Designing a minibinder for a manganese transport regulator

The target is the manganese transport regulator from the Terrabacteria group.

Target sequence: MSADADPLITPAMRDYLKAIYRLGRTGEPVATQHLAESLSVSPPSVTSMAKRLDVLGLVRHARYHGVALTPAGELVALRAIRRCRLIERYLVETLGYASEEVHAEAQRLEHHVSEELAARIAAALGLRAVTSGGGASVASTGTGGAGAEER

Starting binder sequence: RKEKYEELAERMEEKVEEFKDGGPISFGEVVNLYLAFYERYDESLREKEEGDEEDEEELDEEIVRRVDELFDEFLAALLRRLRREQEEEEED

Folding the sequences together gives this model.
């Protein structure tokens, strides 16, 4: 069964995971206050979401160290980042959006773009869909176990 | 200053091929190159809209398509690794 339509992973969760990935590129866990500022939400909301993501195995919520992605969380974040980028390219290159407006529009649209529409957008940009094998599509969300062995 | 997105794409290709072959690679190096490429892509678009088209800054659709294809290859390989681990857990 493909996990590309996992109902447990909401658009809000993807927003959090993307933010954690981007802010944590320095190699340190992300402080809940920094996430709250980045996402324009309250710190208690960040803590509540971090706990939910921890239960799903997508982050590790370290008490006084903040939030860090697990390998599964990184995959979900990366898929969401790629998906937003494809939408942004489509909006700019095909629909003529201004670069300063495109990020916000893509983020809003990403919450509602189906997997089929995302695949058609990718095709319109000249990208070939990988062979579907119950998850070969990079647009699907994956909830693998802790699997990044390269750590 | 040859750290243009052509050079980023070449570096990204090397890291993705190493990852696909099972070579030792930092999990985040491919993604960092992808994100760096798109930061420059965004800058290039802003400069073009402001009329600063002094040099194309190598905003070539072929290169952008190549970078996206490389990232798709990477994500597919990563997904396969994570799913294999999940199947091994279910096996026992």
């Amino acid at each position: 069964m493909s996990a590309d339509a996992d109902p447990l992973i909401t658009p809000a969760m993807r927003d959090y995971l993307k933010a954690i990935y981007r802010l944590g590129r320095t190699g340190e866990p992300v402080a809940t206050q920094h996430l709250a500022e980045s996402l324009s939400v309250s710190p208690p909301s960040v803590t509540s979401m971090a706990k939910r993501l921890d239960v799903l195995g997508l982050v590790r919520h370290a008490r006084y160290h903040g939030v860090a992605l697990t390998p599964a969380g990184e995959l979900v974040a990366l898929r969401a980042i790629r998906r937003c980028r494809l939408i942004e390219r489509y909006l700019v290159e095909t629909l003529g959006y201004a670069s300063e407006e495109v990020h916000a529009e893509a983020q809003r649209l990403e919450h509602h773009v189906s997997e089929e529409l995302a695949a058609r957008i990718a095709a319109a940009l000249g990208l070939r869909a990988v062979t579907s094998g119950g998850g070969a599509s990079v647009a699907s969300t994956g909830t693998g176990g802790a699997g990044a062995e390269e750590r | 200053r040859k750290e243009k997105y052509e050079e980023l794409a070449e570096r990204m290709e090397e890291k993705v091929e190493e990852f696909k072959d099972g070579g030792p690679i930092s999990f985040g190096e491919v993604v960092n190159l992808y994100l760096a490429f798109y930061e420059r892509y965004d800058e290039s678009l802003r400069e073009k809209e402001e009329g600063d088209e002094e040099d194309e800054e190598e905003l070539d659709e072929e290169i952008v398509r190549r970078v996206d294809e490389l990232f798709d290859e990477f994500l597919a390989a990563l997904l396969r690794r994570l799913r294999r681990e999940q199947e091994e857990e279910e096996e026992d």

None of these binders has been made or tested, and every structure and binding effect described is a computed prediction.

1. Q: Would you expect E49Y, F74I and L79V to loosen the starting binder's hold on the target?

A: Yes, the predicted hold is far looser, so the starting binder remains the best design so far. Binder E49 rests against target A98 and hydrogen-bonds to S99, whereas Y49 only grazes target G96 and Y97. I74 gives up a faint contact with target L78, and V79 still meets target L75. The binder also moves: its R46 settles against target S99, but its F27 leaves target E74 and L78 and its Y41 loses a hydrogen bond to target E93. Losing the E49 hydrogen bonds is one plausible cause.

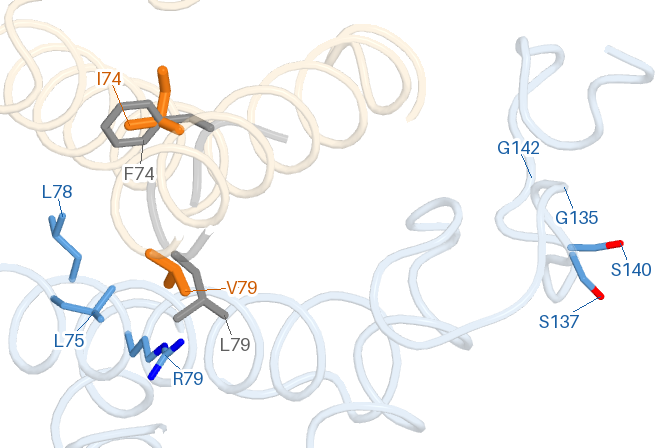
L79V and F74I near target L75, L78 and R79, with old side chains in gray, new ones in orange and target residues in blue. Each close-up shows one of several predicted models, with close polar atoms joined by dashes; a bond that most other predictions lack is treated as absent in the text.

2. Q: With L75G and E85T, is binding to the target tightened or loosened?

A: Greatly loosened, by the look of the prediction, which finds no reliable bound arrangement. Binder L75 lies against target L75 and L78, and glycine both removes that nonpolar side chain and tends to destabilize a helix. Binder E85 has no lasting target contact, so L75G is the likelier culprit.

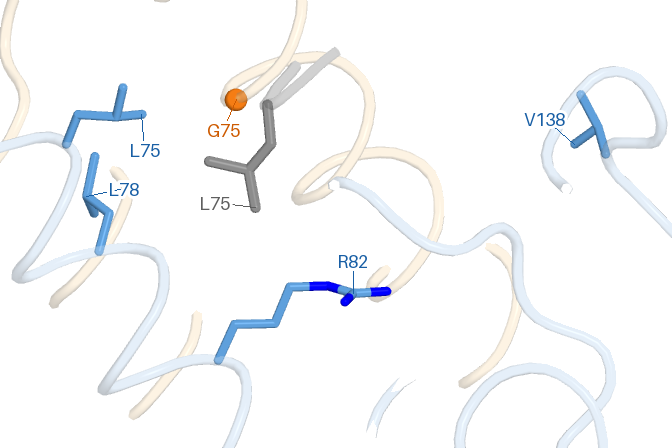
L75G near target L75, L78 and R82.

3. Q: Are V31W, A76V and R81Y tolerated without loss of affinity?

A: No, much of the predicted affinity is lost, and the binder cannot be placed with confidence. Binder V31 fits against target Y21 and L78, where tryptophan may simply be too big. Binder A76 and R81 do not engage the target, though replacing them could affect the binder's own fold.

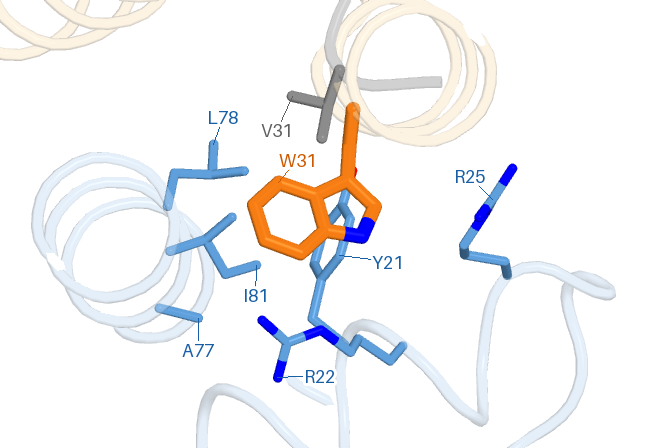
V31W, overlaid on the earlier design's pose, near target Y21, L78 and I81.

4. Q: Could P24F and D42E give the binder a tighter hold on the target?

A: No, the modelled hold is far looser, with no convincing complex. Binder D42 forms a salt bridge with target R85; glutamate keeps the charge but may carry it too far out. Binder P24 sits in a loop without steady target contact, and losing its rigidity could also disturb the start of helix 2.

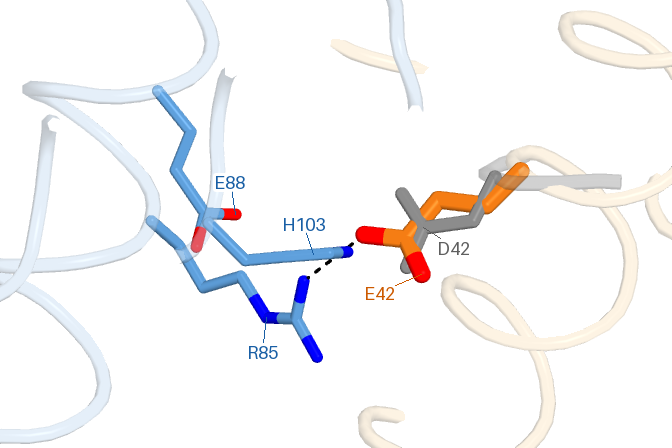
D42E near target R85, E88 and H103.

5. Q: Would you expect D68F, D72E and R83K to loosen this binder's hold?

A: Yes, it is predicted to loosen sharply, leaving the binding mode uncertain. Binder D68 pairs with target R89 and leans on L127, binder D72 pairs with target R82, and binder R83 hydrogen-bonds to the backbone of target G134. The candidate removes one acid and changes the reach of the other two side chains, so the blame cannot be assigned.

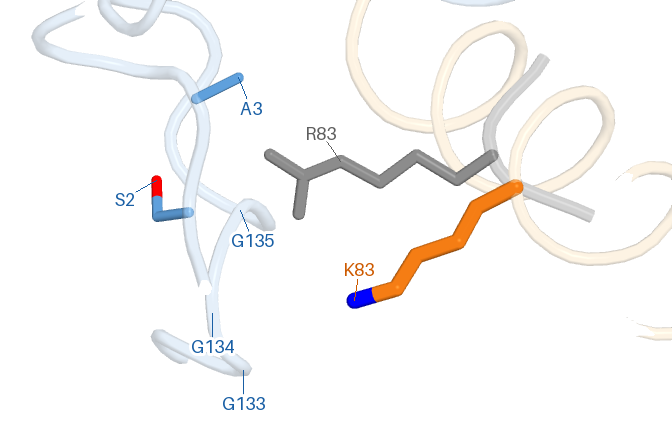
R83K, overlaid on the earlier design's pose, near target G133, G134 and G135.

6. Q: With Y38E and R46T, is binding tightened or loosened?

A: Much loosened, to judge by a prediction that yields no dependable complex. Binder Y38 lies against target R85 and R89, while binder R46 only brushes target S99. Glutamate might seem a natural partner for arginines, but it lacks the broad face that a ring can lay against them, and that may matter more here.

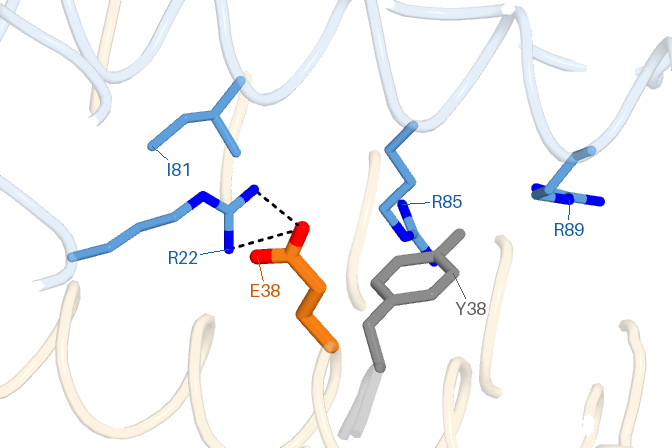
Y38E near target I81, R85 and R89.

7. Q: Are R65K and R83F tolerated without loss of affinity?

A: No, computed affinity falls steeply, and the binder finds no clear place on the target. Binder R65 rests on target G126 and L127, and lysine keeps its charge without its flat guanidinium group. Phenylalanine cannot make the hydrogen bond from binder R83 to target G134. These peripheral contacts do not readily explain so large a loss.

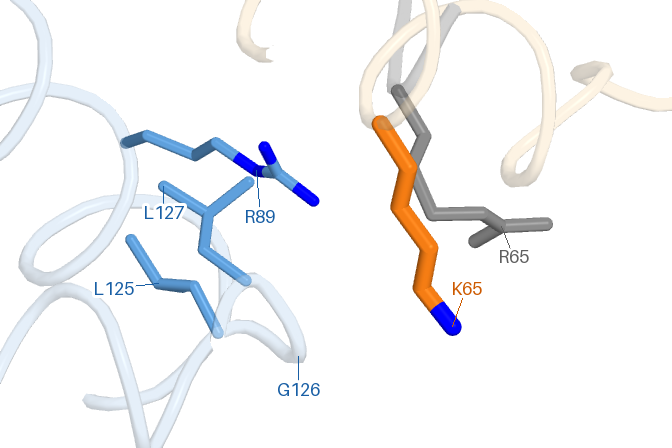
R65K near target L125, G126 and L127.

8. Q: Could L79Q and R83Y give the binder a tighter hold?

A: No, the predicted hold stays similar, and the candidate is not adopted. In a shifted pose, binder Q79 keeps the leucine's contact with target L75 and adds a hydrogen bond to target R79. Binder Y83 lets go of target G134 and finds no other partner. The gain and loss may cancel, or both may be minor; either way, the G134 bond appears dispensable.

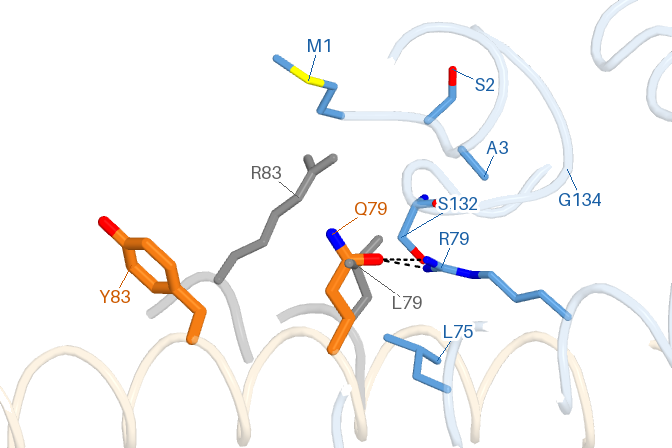
L79Q and R83Y near target L75, R79 and G134.

9. Q: Would you expect R46K, V64E and L75M to loosen this binder's hold?

A: Yes, the modelled hold loosens greatly, and no trustworthy bound structure emerges. Binder V64 sits against target R89, so glutamate puts a charge where a small nonpolar group fits, next to the binder's already acidic E61 and D68. Methionine at binder 75 stays nonpolar but may fit target L75 and L78 less snugly than leucine. Binder R46 has only a glancing contact with target S99 to lose.

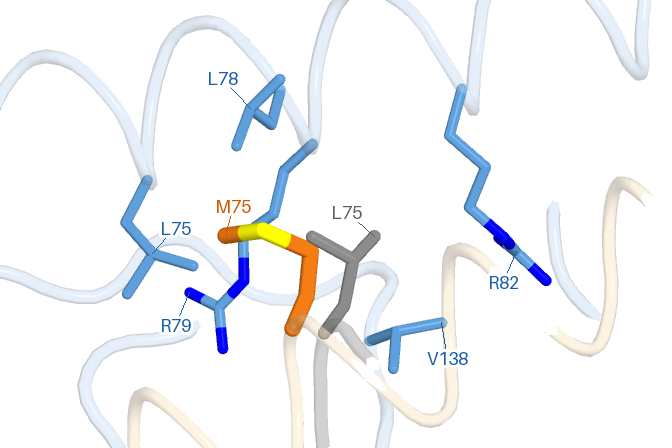
L75M, overlaid on the earlier design's pose, near target L75, L78, R79 and R82.

10. Q: With E39D and L78N, is binding tightened or loosened?

A: Strongly loosened, by the look of it, as the predicted placement becomes unreliable. Binder L78 touches target L75, and polar asparagine is a poor match for that greasy surface. Binder E39 has no steady partner on the target, but both new residues favor helices less than the old ones, which may contribute.

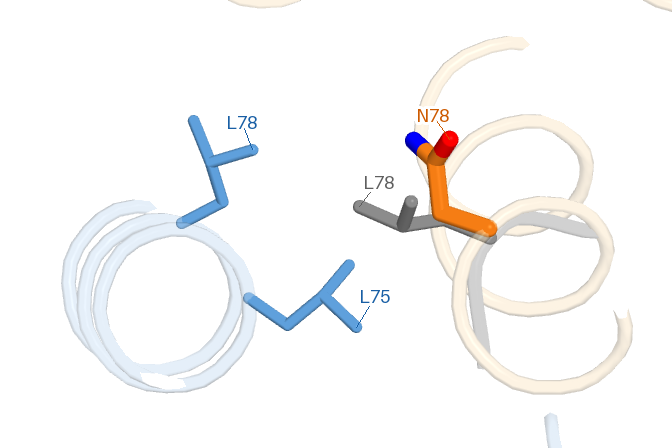
L78N near target L75 and L78.

11. Q: Are Y38E and D72N tolerated without loss of affinity?

A: No, predicted affinity drops a long way, with no well-defined complex. The binder again loses the ring that meets target R85 and R89, and asparagine removes the charge that pairs binder D72 with target R82. Both candidates carrying Y38E fare badly, which casts suspicion on it, although it never appears alone.

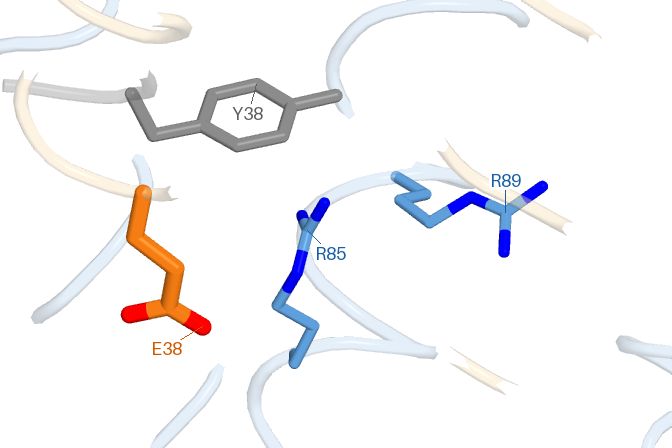
Y38E near target R85 and R89.

12. Q: Could F19Y and G28S give the binder a tighter hold?

A: No, the computed hold is about the same, so the starting binder stays. Binder position 19, in helix 1, makes no steady target contact with either ring. Binder G28 skims target Y21, and serine loses even that as the pose adjusts. Little is given up and no new contact is made.

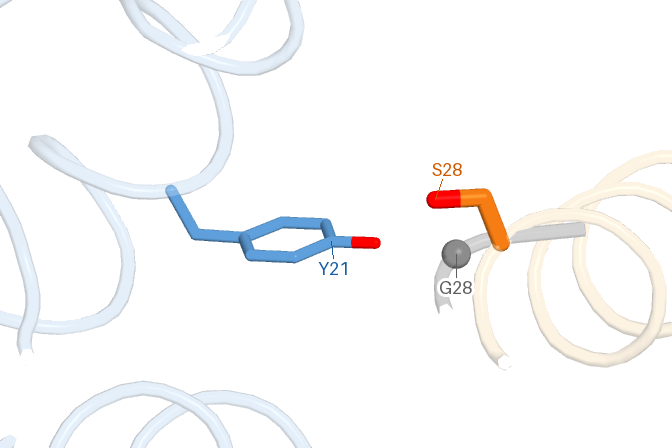
G28S near target Y21.

13. Q: Would you expect N32D and E61S to loosen this binder's hold?

A: No, they are predicted to tighten it, and this candidate becomes the best design so far. Binder N32 only grazes target R25, whereas the similarly sized but charged D32 forms a salt bridge with it. Binder E61 sits close to target E93, negative against negative, and serine removes that repulsion without making a contact of its own. Both replacements improve the charge match, so either or both could account for the gain.

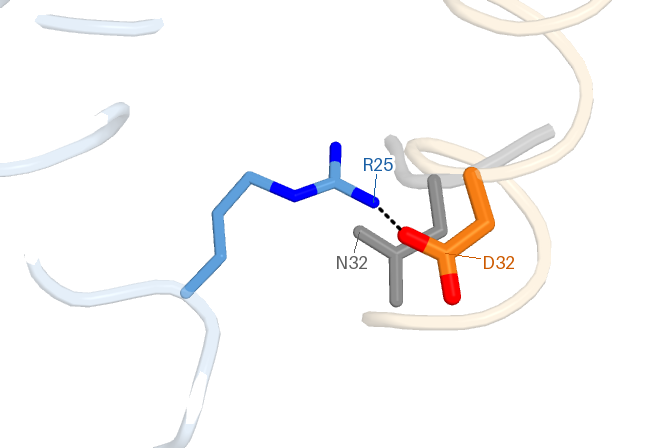
N32D near target R25.

14. Q: With G23D, I25E and L35F added to the best design so far, is binding tightened or loosened?

A: Tightened, by the look of the prediction, and all three replacements are carried forward. In the preceding design, binder L35 makes only light contact with target Y21, R25 and I81. The larger F35 sits firmly against Y21 and I81, apparently filling space that leucine leaves open. Binder positions 23 and 25 have no steady target contact before or after, so L35F is the most visible explanation, though it is not tested alone.

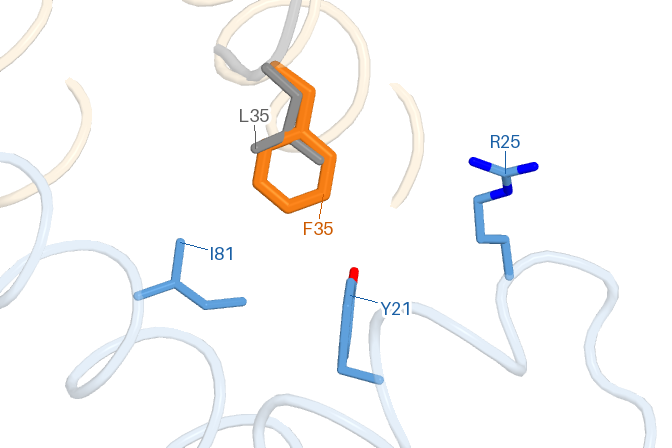
L35F near target Y21, R25 and I81.

15. Q: Are Y38F and L82I tolerated without loss of affinity?

A: Yes, predicted affinity is essentially unchanged, and the design from candidate 14 stays. Binder F38 lies against target R85 and R89 as tyrosine does, suggesting that the ring matters more than the hydroxyl. Binder I82 keeps the contacts with target P71 and L75. Meanwhile binder D68 switches its salt bridge from target R89 to R82.

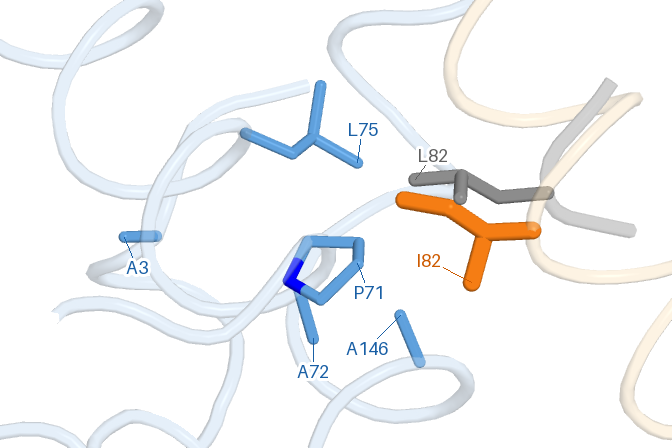
L82I near target P71, A72 and L75.

16. Q: Could E49D and D68F give the binder a tighter hold?

A: No, the modelled hold is looser, and the candidate is set aside. Binder D49 keeps the hydrogen bonds to target S99 and the contact with A98, but no longer nestles against S99. Binder F68 meets target R85, L86 and L127 at the price of the salt bridge with R89. Binder Y38 also loses target R89, and binder Y41 its hydrogen bond to target E93. The new nonpolar contacts seem not to repay the disruption around R89.

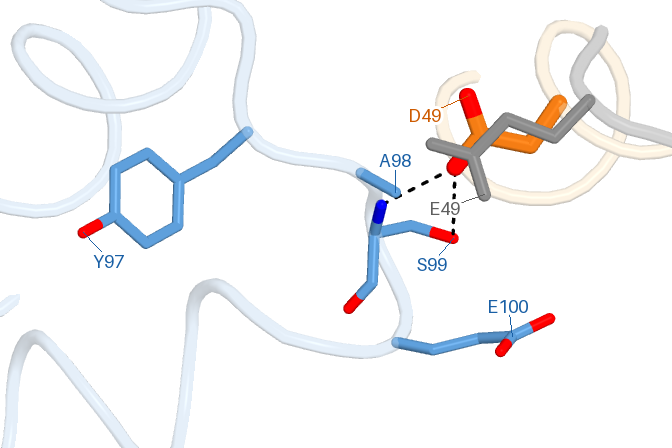
E49D near target A98, S99 and E100.

17. Q: Would you expect Y38W, E69W and L78F to loosen this binder's hold?

A: No, the predicted hold is about the same, and the best design so far is retained. Binder W38 preserves the contacts with target R85 and R89, again consistent with a preference for a ring. Binder W69 drops the glutamate's faint contacts with target G126, L127 and R128. Binder F78 reaches beyond target L75 to P71 and E74, and binder D68 gains a salt bridge with target R82, yet the extra contacts bring no net benefit.

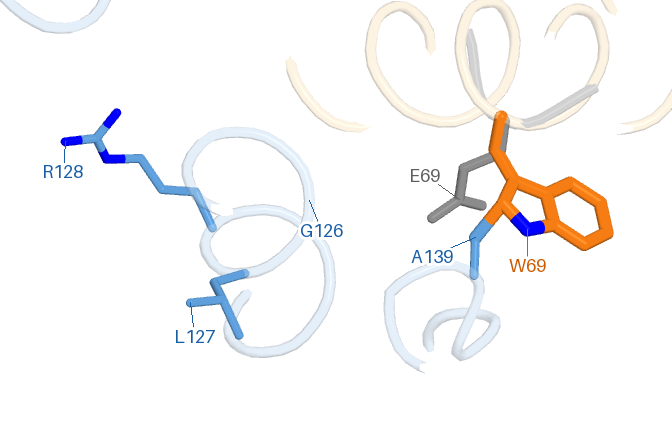
E69W near target G126, L127 and R128.

18. Q: With E49K, S61G and D68Y, is binding tightened or loosened?

A: Heavily loosened in the prediction, with no credible bound arrangement, so none is kept. Lysine reverses the charge at binder 49 and cannot accept hydrogen bonds from target S99. Tyrosine removes the acid that pairs binder 68 with target R89. Binder S61 has no target contact to lose, but glycine may weaken helix 3.

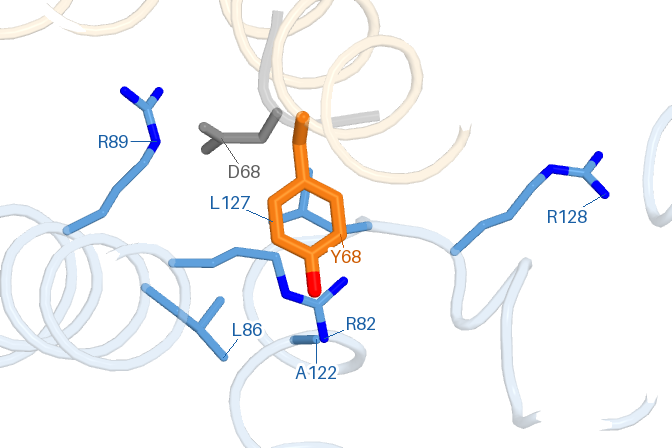
D68Y near target R82, L86, R89 and L127.

The best design overall is candidate 14, which carries G23D, I25E, N32D, L35F and E61S. It is predicted to bind far better than the starting binder, with a confidently modelled interface.

Final binder sequence: RKEKYEELAERMEEKVEEFKDGDPESFGEVVDLYFAFYERYDESLREKEEGDEEDEEELDSEIVRRVDELFDEFLAALLRRLRREQEEEEED

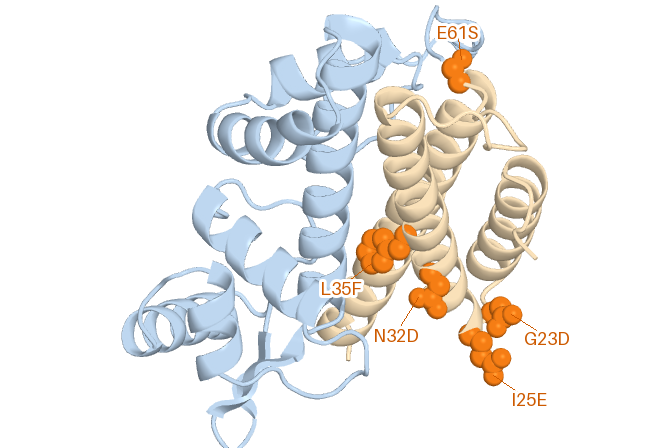
The whole final complex, with the target in pale blue, the binder in pale orange and side chains that differ from the start as orange spheres.

What this target wants from a binder is inferred from grouped replacements, so advice on any one position is tentative. The predictions favor a nonpolar surface across binder helices 2 and 3. Binder F27, V31, F71, L75, L78, L79 and L82 cover the target stretch from P71 to R82, centered on its L75 and L78, while binder F35 meets target Y21 and I81. They favor keeping valine at 31 and leucine at 75, and leave room for phenylalanine at 78, glutamine at 79 and isoleucine at 82.

Around the target's arginines, the predictions favor both shape and charge: an aromatic ring at binder 38, Y41 and V64 against target R89, and aspartates at binder 42, 68 and 72 for target R85, R89 and R82. Binder Y41 also hydrogen-bonds to target E93, binder L45 meets target V92, and binder E49 hydrogen-bonds to target S99. An uncharged residue is favored at binder 61, near target E93. Aspartate at binder 32 belongs to an improved candidate, although its salt bridge to target R25 is not a steady feature of the final model.

The predictions argue against glycine at binder 75, asparagine at 78, tryptophan at 31, glutamate at 38 or 64, and trading the acids at 49 and 68 for rings or a positive charge.